# Designing a minibinder for a GCN5 acetyltransferase

How can a small protein fit a surface where greasy side chains, exposed backbone and opposite charges lie side by side? Hydrophobic patches need covering, yet any polar group buried along the way needs a partner to replace water. The target posing this problem is N-acetyltransferase GCN5 from Salinisphaera hydrothermalis.

Target sequence: MPGDQTVSITRVPAAERALIHDLYPTYIEAMSAFVSVPTTADGALRFDPAWQEPHHHPYAIRCGQHLAGFALLRPAAADTGIHDMGQFFVRPEYRRAGVGERAARLCLAAHPGHWQIRVLLNNQPALSFWEHVIAAATGGTYTATQEFDEDLRMQFFRFAC

Starting binder, 92 residues: MTYNELFEAFFEPERLREYLRQHFSPEVAEEMVRIVSRALASGEEEFRGLMQRMREVKARVSDPKQKEIIEEVLSLMRAILMFSFIMGAQDV

Predicted structure:
């Protein structure tokens, strides 16, 4: 049963980044509902800063032994000490039984301190998901503001945990 | 050139230059190629600055086709920015 398996996060070394890159087509397709992307992007877009820049933490999300998604944590800005969820994706097959929430909580627990999470304002499922996770993690103590980032209207969640 | 082909050309400067020279003066086409090429080698802050430089190019042209091409370039730069630096967490 999927709900009976342990959810884990494991850092992905640069030599194994193909593991995450192989999920890009599914991730890009999911994102195409909210932002214009070229259909050939699935093999060309890279998250190379996740393996090239300091204080980036590329995680594989697993349910049991099965790859369920990824989380590419980054600093919110250079030298601030504020964490940012960057990129977070759970494969459609694993979106039940709370895999995403358990993975998100593991990421927050692994990196205590101040956080920023940015969500496209037109992505209502992600807004609902992150509000739920953040409210639970902080006991409701967070701020949520609408701000533009490169002509994209986003909700910025800011909190400590 | 289709939207997808333009994206591929981002990673092939000579192909991008050839295409842009068909629609822009040599000076503007070279500026655009330089902006794109530099952006692909940049961190987030410089990438954002180069997008602003591209917006300034758009403001300097009046031809609707030229504006359309620059809008496509900016859309592709935005996609790269989002998937490389700033995209928020998603669980659909």
């Amino acid at each position: 049963m999927p709900g009976d398996q342990t959810v884990s996060i494991t850092r992905v070394p640069a030599a194994e980044r193909a593991l995450i890159h192989d999920l890009y087509p599914t991730y890009i397709e999911a994102m195409s509902a909210f932002v214009s992307v070229p259909t050939t992007a699935d093999g060309a877009l890279r998250f190379d800063p996740a393996w090239q820049e300091p204080h980036h933490h590329p995680y594989a999300i697993r349910c049991g032994q099965h790859l369920a998604g990824f989380a590419l944590l980054r600093p919110a800005a250079a030298d601030t000490g504020i964490h940012d969820m960057g990129q977070f994706f759970v494969r459609p097959e694993y979106r039940r039984a709370g895999v995403g929430e358990r993975a998100a909580r593991l990421c927050l627990a692994a990196h205590p301190g101040h956080w920023q999470i940015r969500v496209l304002l037109n992505n209502q499922p992600a807004l609902s998901f992150w509000e739920h996770v953040i409210a639970a993690a902080t006991g409701g103590t967070y701020t949520a503001t609408q701000e533009f980032d490169e002509d994209l209207r986003m909700q910025f969640f800011r909190f400590a945990c | 050139m289709t939207y997808n082909e333009l994206f591929e050309a981002f990673f092939e400067p000579e192909r991008l230059r050839e295409y842009l020279r068909q629609h822009f003066s040599p000076e503007v086409a070279e500026e655009m190629v330089r902006i794109v090429s530099r952006a692909l080698a940049s961190g987030e802050e410089e990438f954002r600055g180069l997008m602003q430089r591209m917006r300034e190019v758009k403001a300097r042209v009046s031809d609707p086709k030229q504006k359309e091409i620059i809008e496509e370039v900016l859309s592709l730069m935005r996609a790269i920015l989002m998937f490389s630096f700033i995209m928020g967490a998603q669980d659909v």

Every structure and binding effect here comes from a computer prediction, with nothing measured. Each variant is compared with the parent sequence, the best design so far. Mutations are always in the binder, and target residues are labelled as such.

## The helices and the charged rim

What happens when R48->W in helix 4 joins R78->E, S84->N and F85->L in helix 5?

Prediction: The variant comes out behind, with no reliable placement on the target. Binder R48 and R78 had formed salt bridges to the acidic patch of target D149, E150 and D151, while F85 lay against target P49 and S84 made little contact. A glutamate facing that patch may be repelled, but no mutation is isolated.

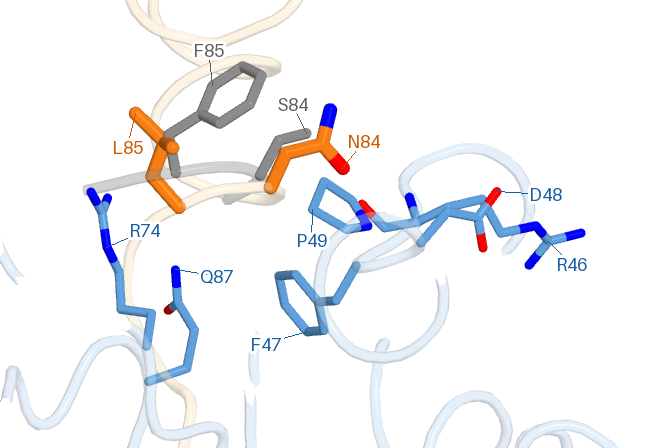
F85->L and S84->N, overlaid on the parent's pose near target F47, P49, R74 and Q87, with old side chains gray, new ones orange and target residues blue. Dashes in these pictures mark polar contacts in a single prediction; the text counts only contacts that most of the models share.

Does N4->D in helix 1 matter?

Prediction: The two designs are about level. Aspartate, similar in size to asparagine, keeps the hydrogen bonds to target T39 and its backbone, so the added charge appears tolerable. The parent stays.

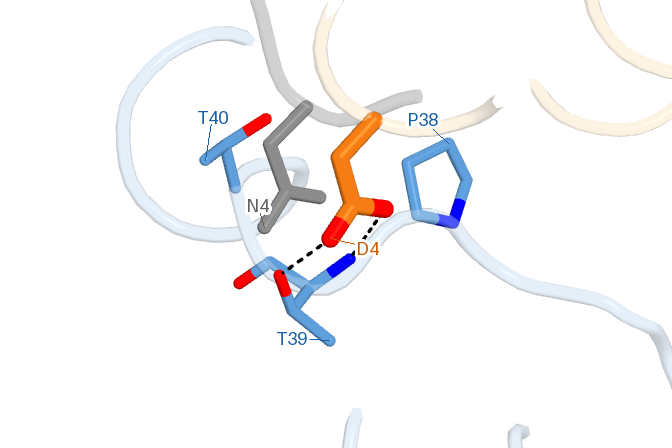
N4->D beside target P38, T39 and T40.

What about R48->Q with D91->A in the C-terminal strand?

Prediction: There is no clear change, and neither mutation is kept. Binder Q48 gives up the salt bridges to target D149 and E150. As the pose shifts, binder A91 trades a salt bridge with target R95 for packing on target Y27 and F89 and backbone pairing with target V90. Losses and gains may cancel.

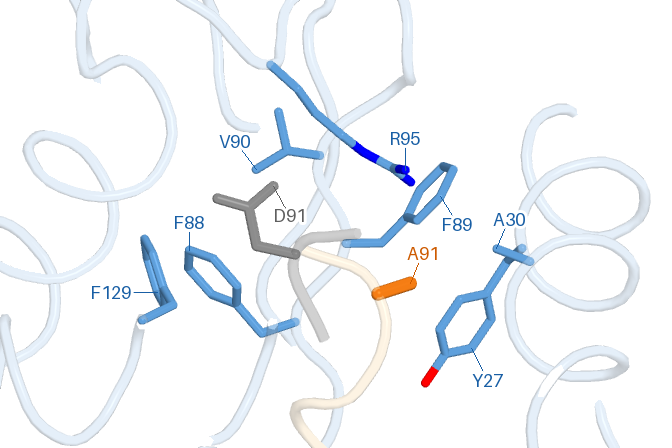
D91->A among target Y27, F89, V90 and R95.

## Helices 4 and 5 and the tail

How does F85->L fare alongside Q90->E in the strand?

Prediction: This is a loss, and the model cannot settle on a binding mode. Binder F85 had covered target P49, and Q90 had paired its backbone with target F88. Leucine offers less surface and glutamate is costly to bury, so either could be responsible.

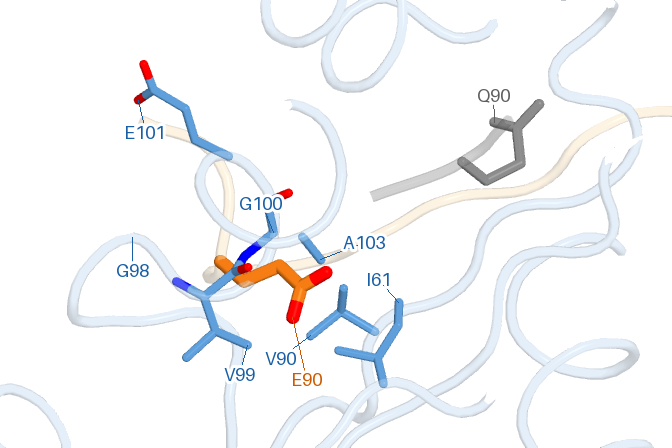
Q90->E, overlaid on the parent's pose near target V90, G98, V99 and E101.

What follows from N4->G, R55->H, L81->V and M87->Y?

Prediction: The combination falls behind, its position on the target uncertain. In the parent, binder N4 bonds to target T39, R55 and L81 meet target E150, and M87 rests on target M31 and L120. Three side chains shrink while a flexible one becomes a rigid ring, leaving several possible causes.

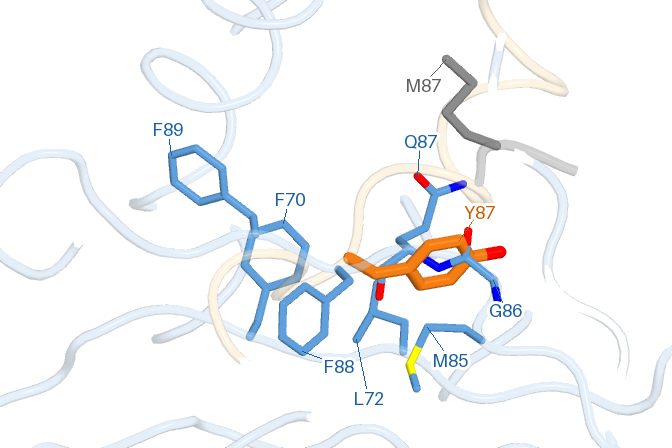
M87->Y, overlaid on the parent's pose near target M85, G86, Q87 and F88.

Does R48->K alone make a difference?

Prediction: Hardly any, so the parent stands. Lysine keeps the salt bridge to target D149 and packs against target E150 instead of pairing with its charge. Like arginine, it sits near the positive target R118, which may offset some of the attraction.

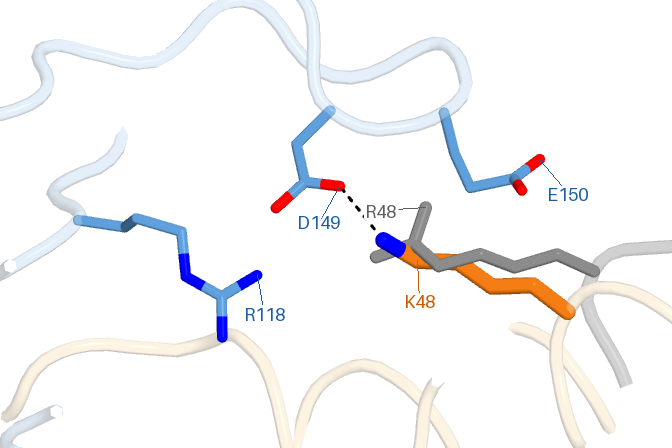
R48->K beside target R118, D149 and E150.

What is the effect of E44->V, R78->M, S84->L and Q90->T?

Prediction: A loss results, without a dependable model of the complex. The mutations remove the charges that paired binder E44 with target R74 and binder R78 with target D151. They also enlarge the lightly engaged S84 and add branching at Q90, so charge is only one candidate explanation.

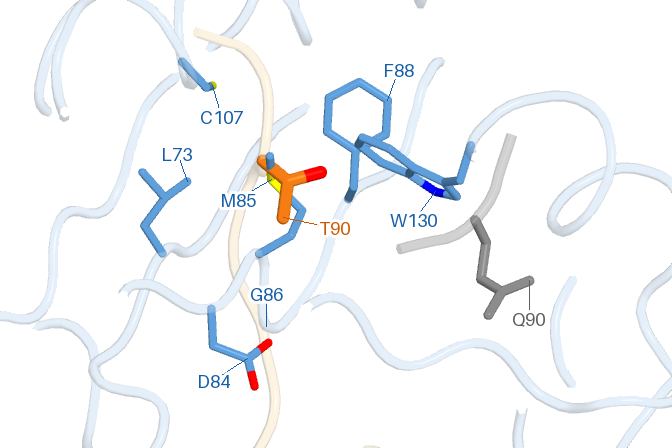
Q90->T, overlaid on the parent's pose near target M85, G86, F88 and W130.

## The C-terminal strand and its loop

How do N4->D, H23->N, A89->T and D91->V perform together?

Prediction: They come out ahead and form the new parent sequence. The pose shifts, and binder T89, replacing a scarcely engaged alanine, packs on target M85, I117 and W130 and hydrogen-bonds to the backbone of target R118. Binder V91 exchanges the salt bridge with target R95 for packing on target Y27, A30, M31 and F89.

Both β-branched residues suit a strand and offer nonpolar surface. They are plausible contributors, though unseparated, since N4->D was neutral alone and binder position 23 makes no lasting contact.

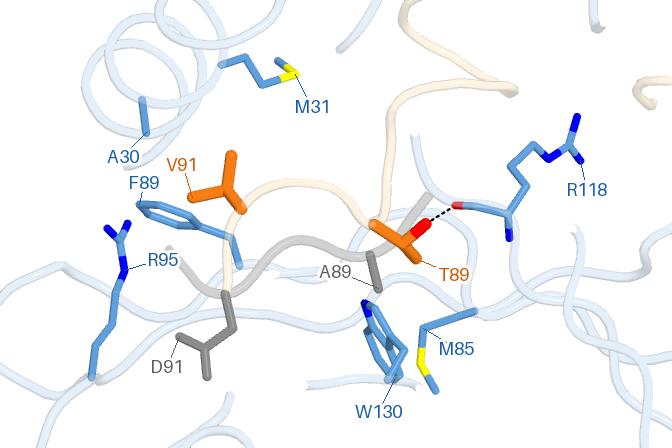
A89->T and D91->V among target A30, M31, M85, F89, R95, R118 and W130.

What comes of E45->A, R48->I, F83->Y and V92->T?

Prediction: The loss is large, and no trustworthy pose emerges. Binder F83 had nestled among target M31, V35, V37 and P38, and V92 against target F88, F129 and W130. Each gains a hydroxyl that may lack a partner there. Binder R48 also loses its charge, while E45 hardly reached the target; the individual costs are unknown.

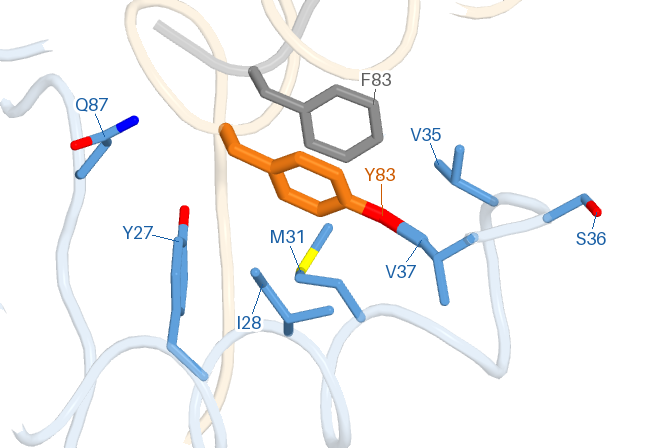
F83->Y among target Y27, I28, M31, V35 and V37.

What do two glycines do, R78->G in helix 5 and I86->G in the following loop?

Prediction: A large gain makes this the parent sequence. Binder position 78 loses its salt bridges to target E150 and D151, and position 86 stops packing on target D149. The pose shifts, with binder Y3 and D4 gaining contacts along target V37 to T39. These contacts explain little, but glycine may relieve crowding or let the loop turn more freely.

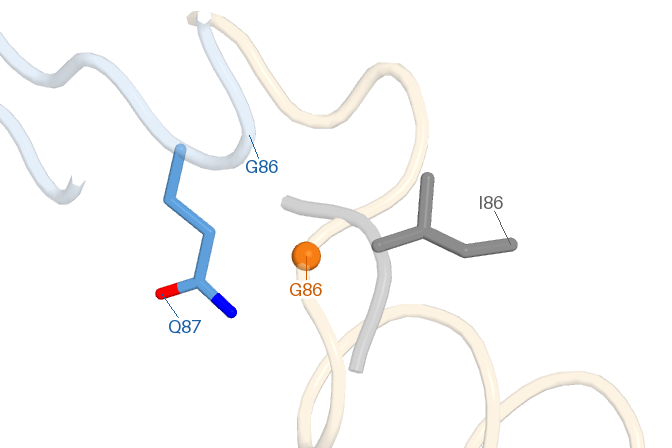
I86->G near target G86 and Q87, with the old binder overlaid on the new pose.

## Helix 3 and the charged patches

Does A41->D in helix 3 change anything?

Prediction: The outcome is essentially unchanged. Neither side chain has a steady target contact, so the new charge presumably has little to act on. It is not retained.

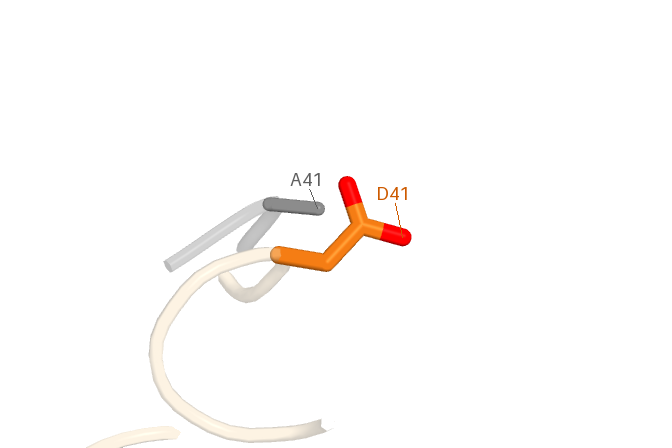
A41->D, with no target residue close enough to draw.

What happens with the reversal G78->R?

Prediction: Arginine comes out ahead and enters the parent sequence. Where glycine made no steady contact, it hydrogen-bonds to the backbone of target E150 and packs on target E150 and L152. Its long stem and polar tip seem to suit this mixed surface. The comparison also points to I86->G as the source of the double glycine's predicted gain.

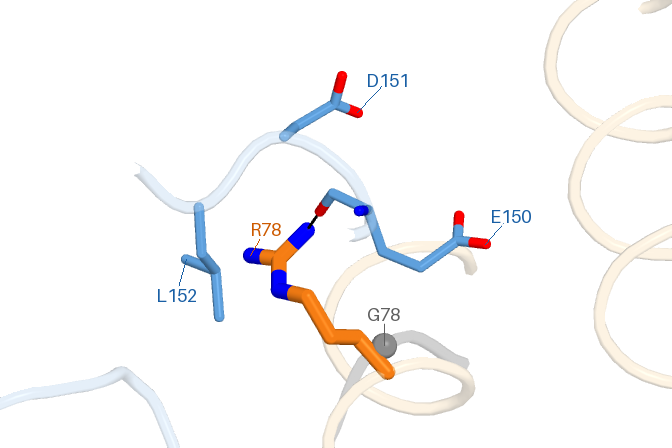
G78->R beside target E150, D151 and L152.

How do F7->L, E44->S, A79->M and Q90->M fare?

Prediction: They fall far behind. Binder L7 keeps only target T40 of the phenylalanine's partners, S44 loses the salt bridge to target R74, and D4 loses its bonds to target T39. Binder M90 still packs on target F88 and W130 but cannot hydrogen-bond through its side chain to the backbone of target R118. New packing of binder M79 on target P38 apparently fails to compensate.

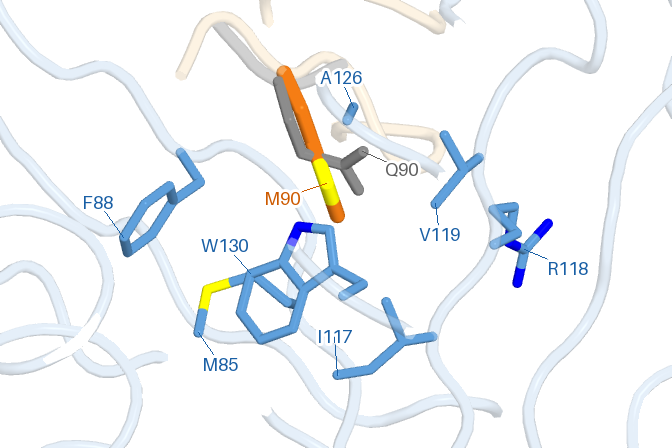
Q90->M among target M85, F88, R118 and W130.

Does the charge reversal R34->E in helix 3 register?

Prediction: It is a draw, and the parent remains. With no persistent target contact before or after, this position seems indifferent to the sign of its charge.

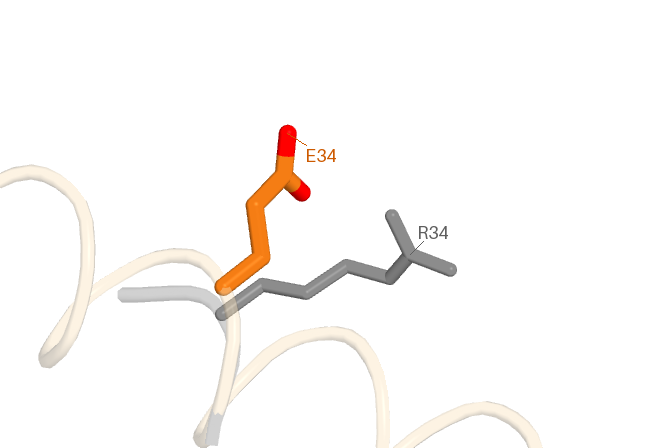
R34->E, with no target residue near enough to show.

What about E44->N with R78->Y?

Prediction: This brings a large loss and leaves the docking unresolved. Asparagine cannot form binder E44's salt bridge to target R74, and a rigid tyrosine may not follow binder R78's path along target E150 and L152. Even glycine at 78 allowed a good predicted fit, so the missing arginine contacts alone seem an insufficient explanation.

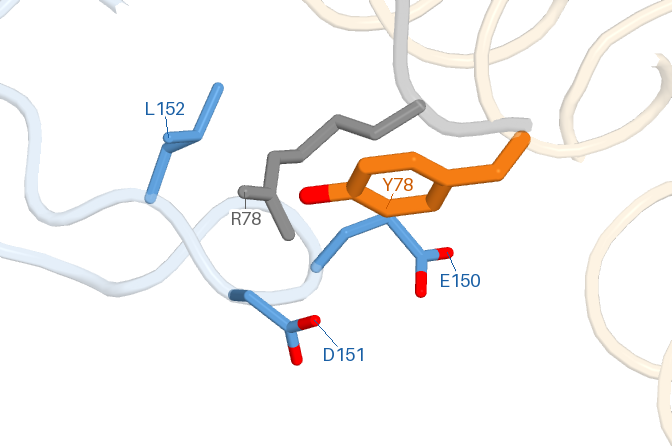
R78->Y beside target E150, D151 and L152.

## The nonpolar patches around the tail

What results from F7->V, R48->Y, G88->W and V91->I?

Prediction: The variant comes out far behind. Binder V7 scarcely reaches target P38 and T40, and Y48 replaces salt bridges with a hydrogen bond to target D149. Binder W88 spreads over target R118, E150, L152 and M154 but loses glycine's backbone pairing with target G86, while I91 adds target F34. Extra packing may not repay a disturbed loop, although no single cause is established.

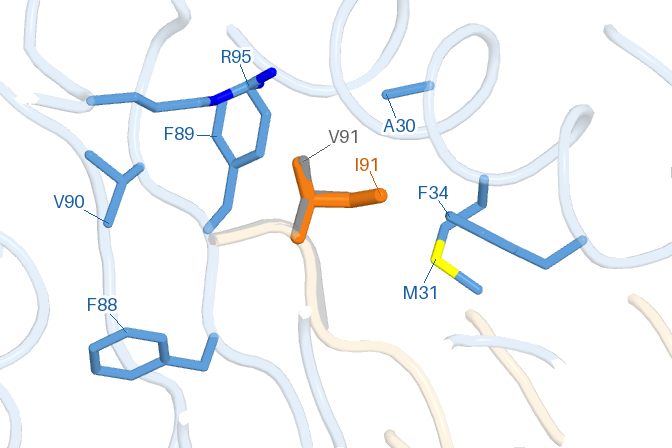
V91->I among target A30, M31, F34 and F89.

How does F85->W at the end of helix 5 perform?

Prediction: It gives a gain and joins the parent sequence. Tryptophan preserves packing on target F47 and P49 and adds a hydrogen bond to target E53, although the backbone bond to target R74 is no longer seen. An aromatic ring bearing an NH donor plausibly suits a nonpolar patch with an acidic edge.

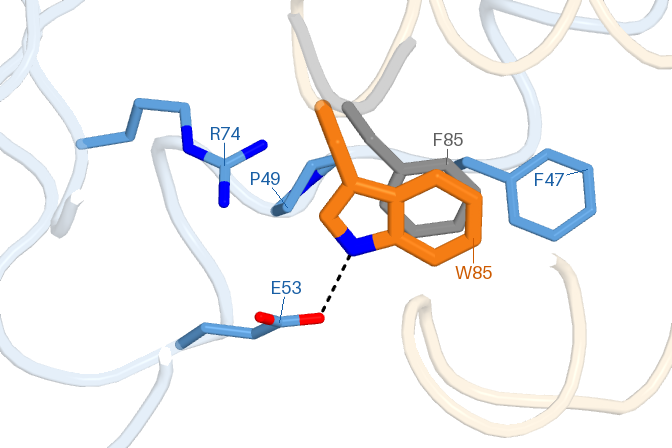
F85->W among target F47, P49, E53 and R74.

What does V91->I do alone?

Prediction: It ties with the parent, which is retained. Isoleucine picks up target F34, loses target Y27 and keeps the backbone pairing with target F88 and V90. Either branched side chain seems to fit, suggesting that the earlier combination's predicted loss arose from its other mutations.

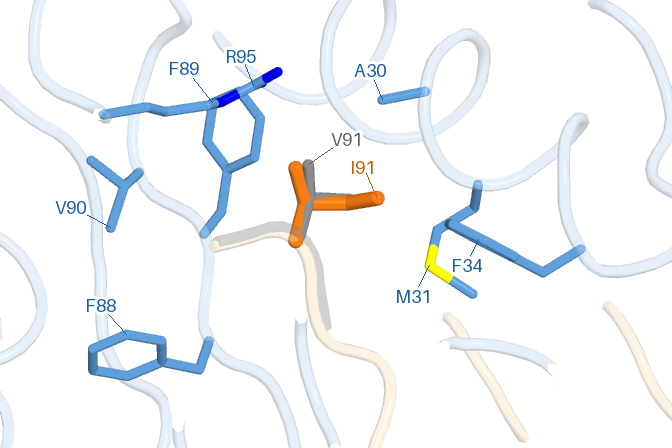
V91->I beside target A30, M31, F34, F89 and V90.

## What this target asks of a binder

The best design carries N4->D, H23->N, F85->W, I86->G, A89->T and D91->V. It comes out far ahead of the start in the prediction, with a confidently modelled interface.

Final binder: MTYDELFEAFFEPERLREYLRQNFSPEVAEEMVRIVSRALASGEEEFRGLMQRMREVKARVSDPKQKEIIEEVLSLMRAILMFSWGMGTQVV

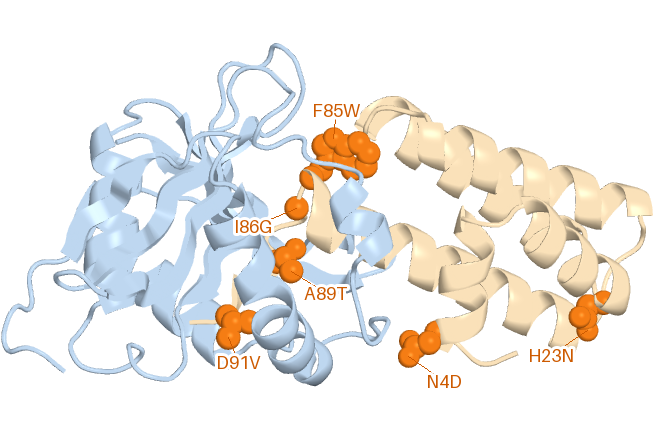
The whole final complex, with the target pale blue, the binder pale orange and side chains that differ from the start as orange spheres.

The predictions favor a binder tail that pairs with the target's backbone, entered through a loop with glycine at 86 and probably 88. Along it, binder T89 and a valine or isoleucine at 91 cover the patch around target M31. Binder Q90 supplies hydrogen bonds to target R118's backbone and W130, and V92 meets target F88 and F129.

On the helices, they favor tryptophan at binder 85, between target P49 and E53, and arginine at 78, along target E150 and L152. The design also retains binder F83 among target Y27, I28 and M31, F7 on target P38, and E44 opposite target R74. Binder 48 accepts arginine or lysine, 4 accepts asparagine or aspartate, and the substitutions at 34 and 41 matter little.

The predictions argue against isoleucine at binder 86. They also suggest avoiding smaller side chains at 7 and 85, hydroxyls at 83 and 92, bulk at 88, hydrophobic residues at 48, and replacement of E44 or Q90. These further cautions are tentative, because each rests on variants that changed several positions at once.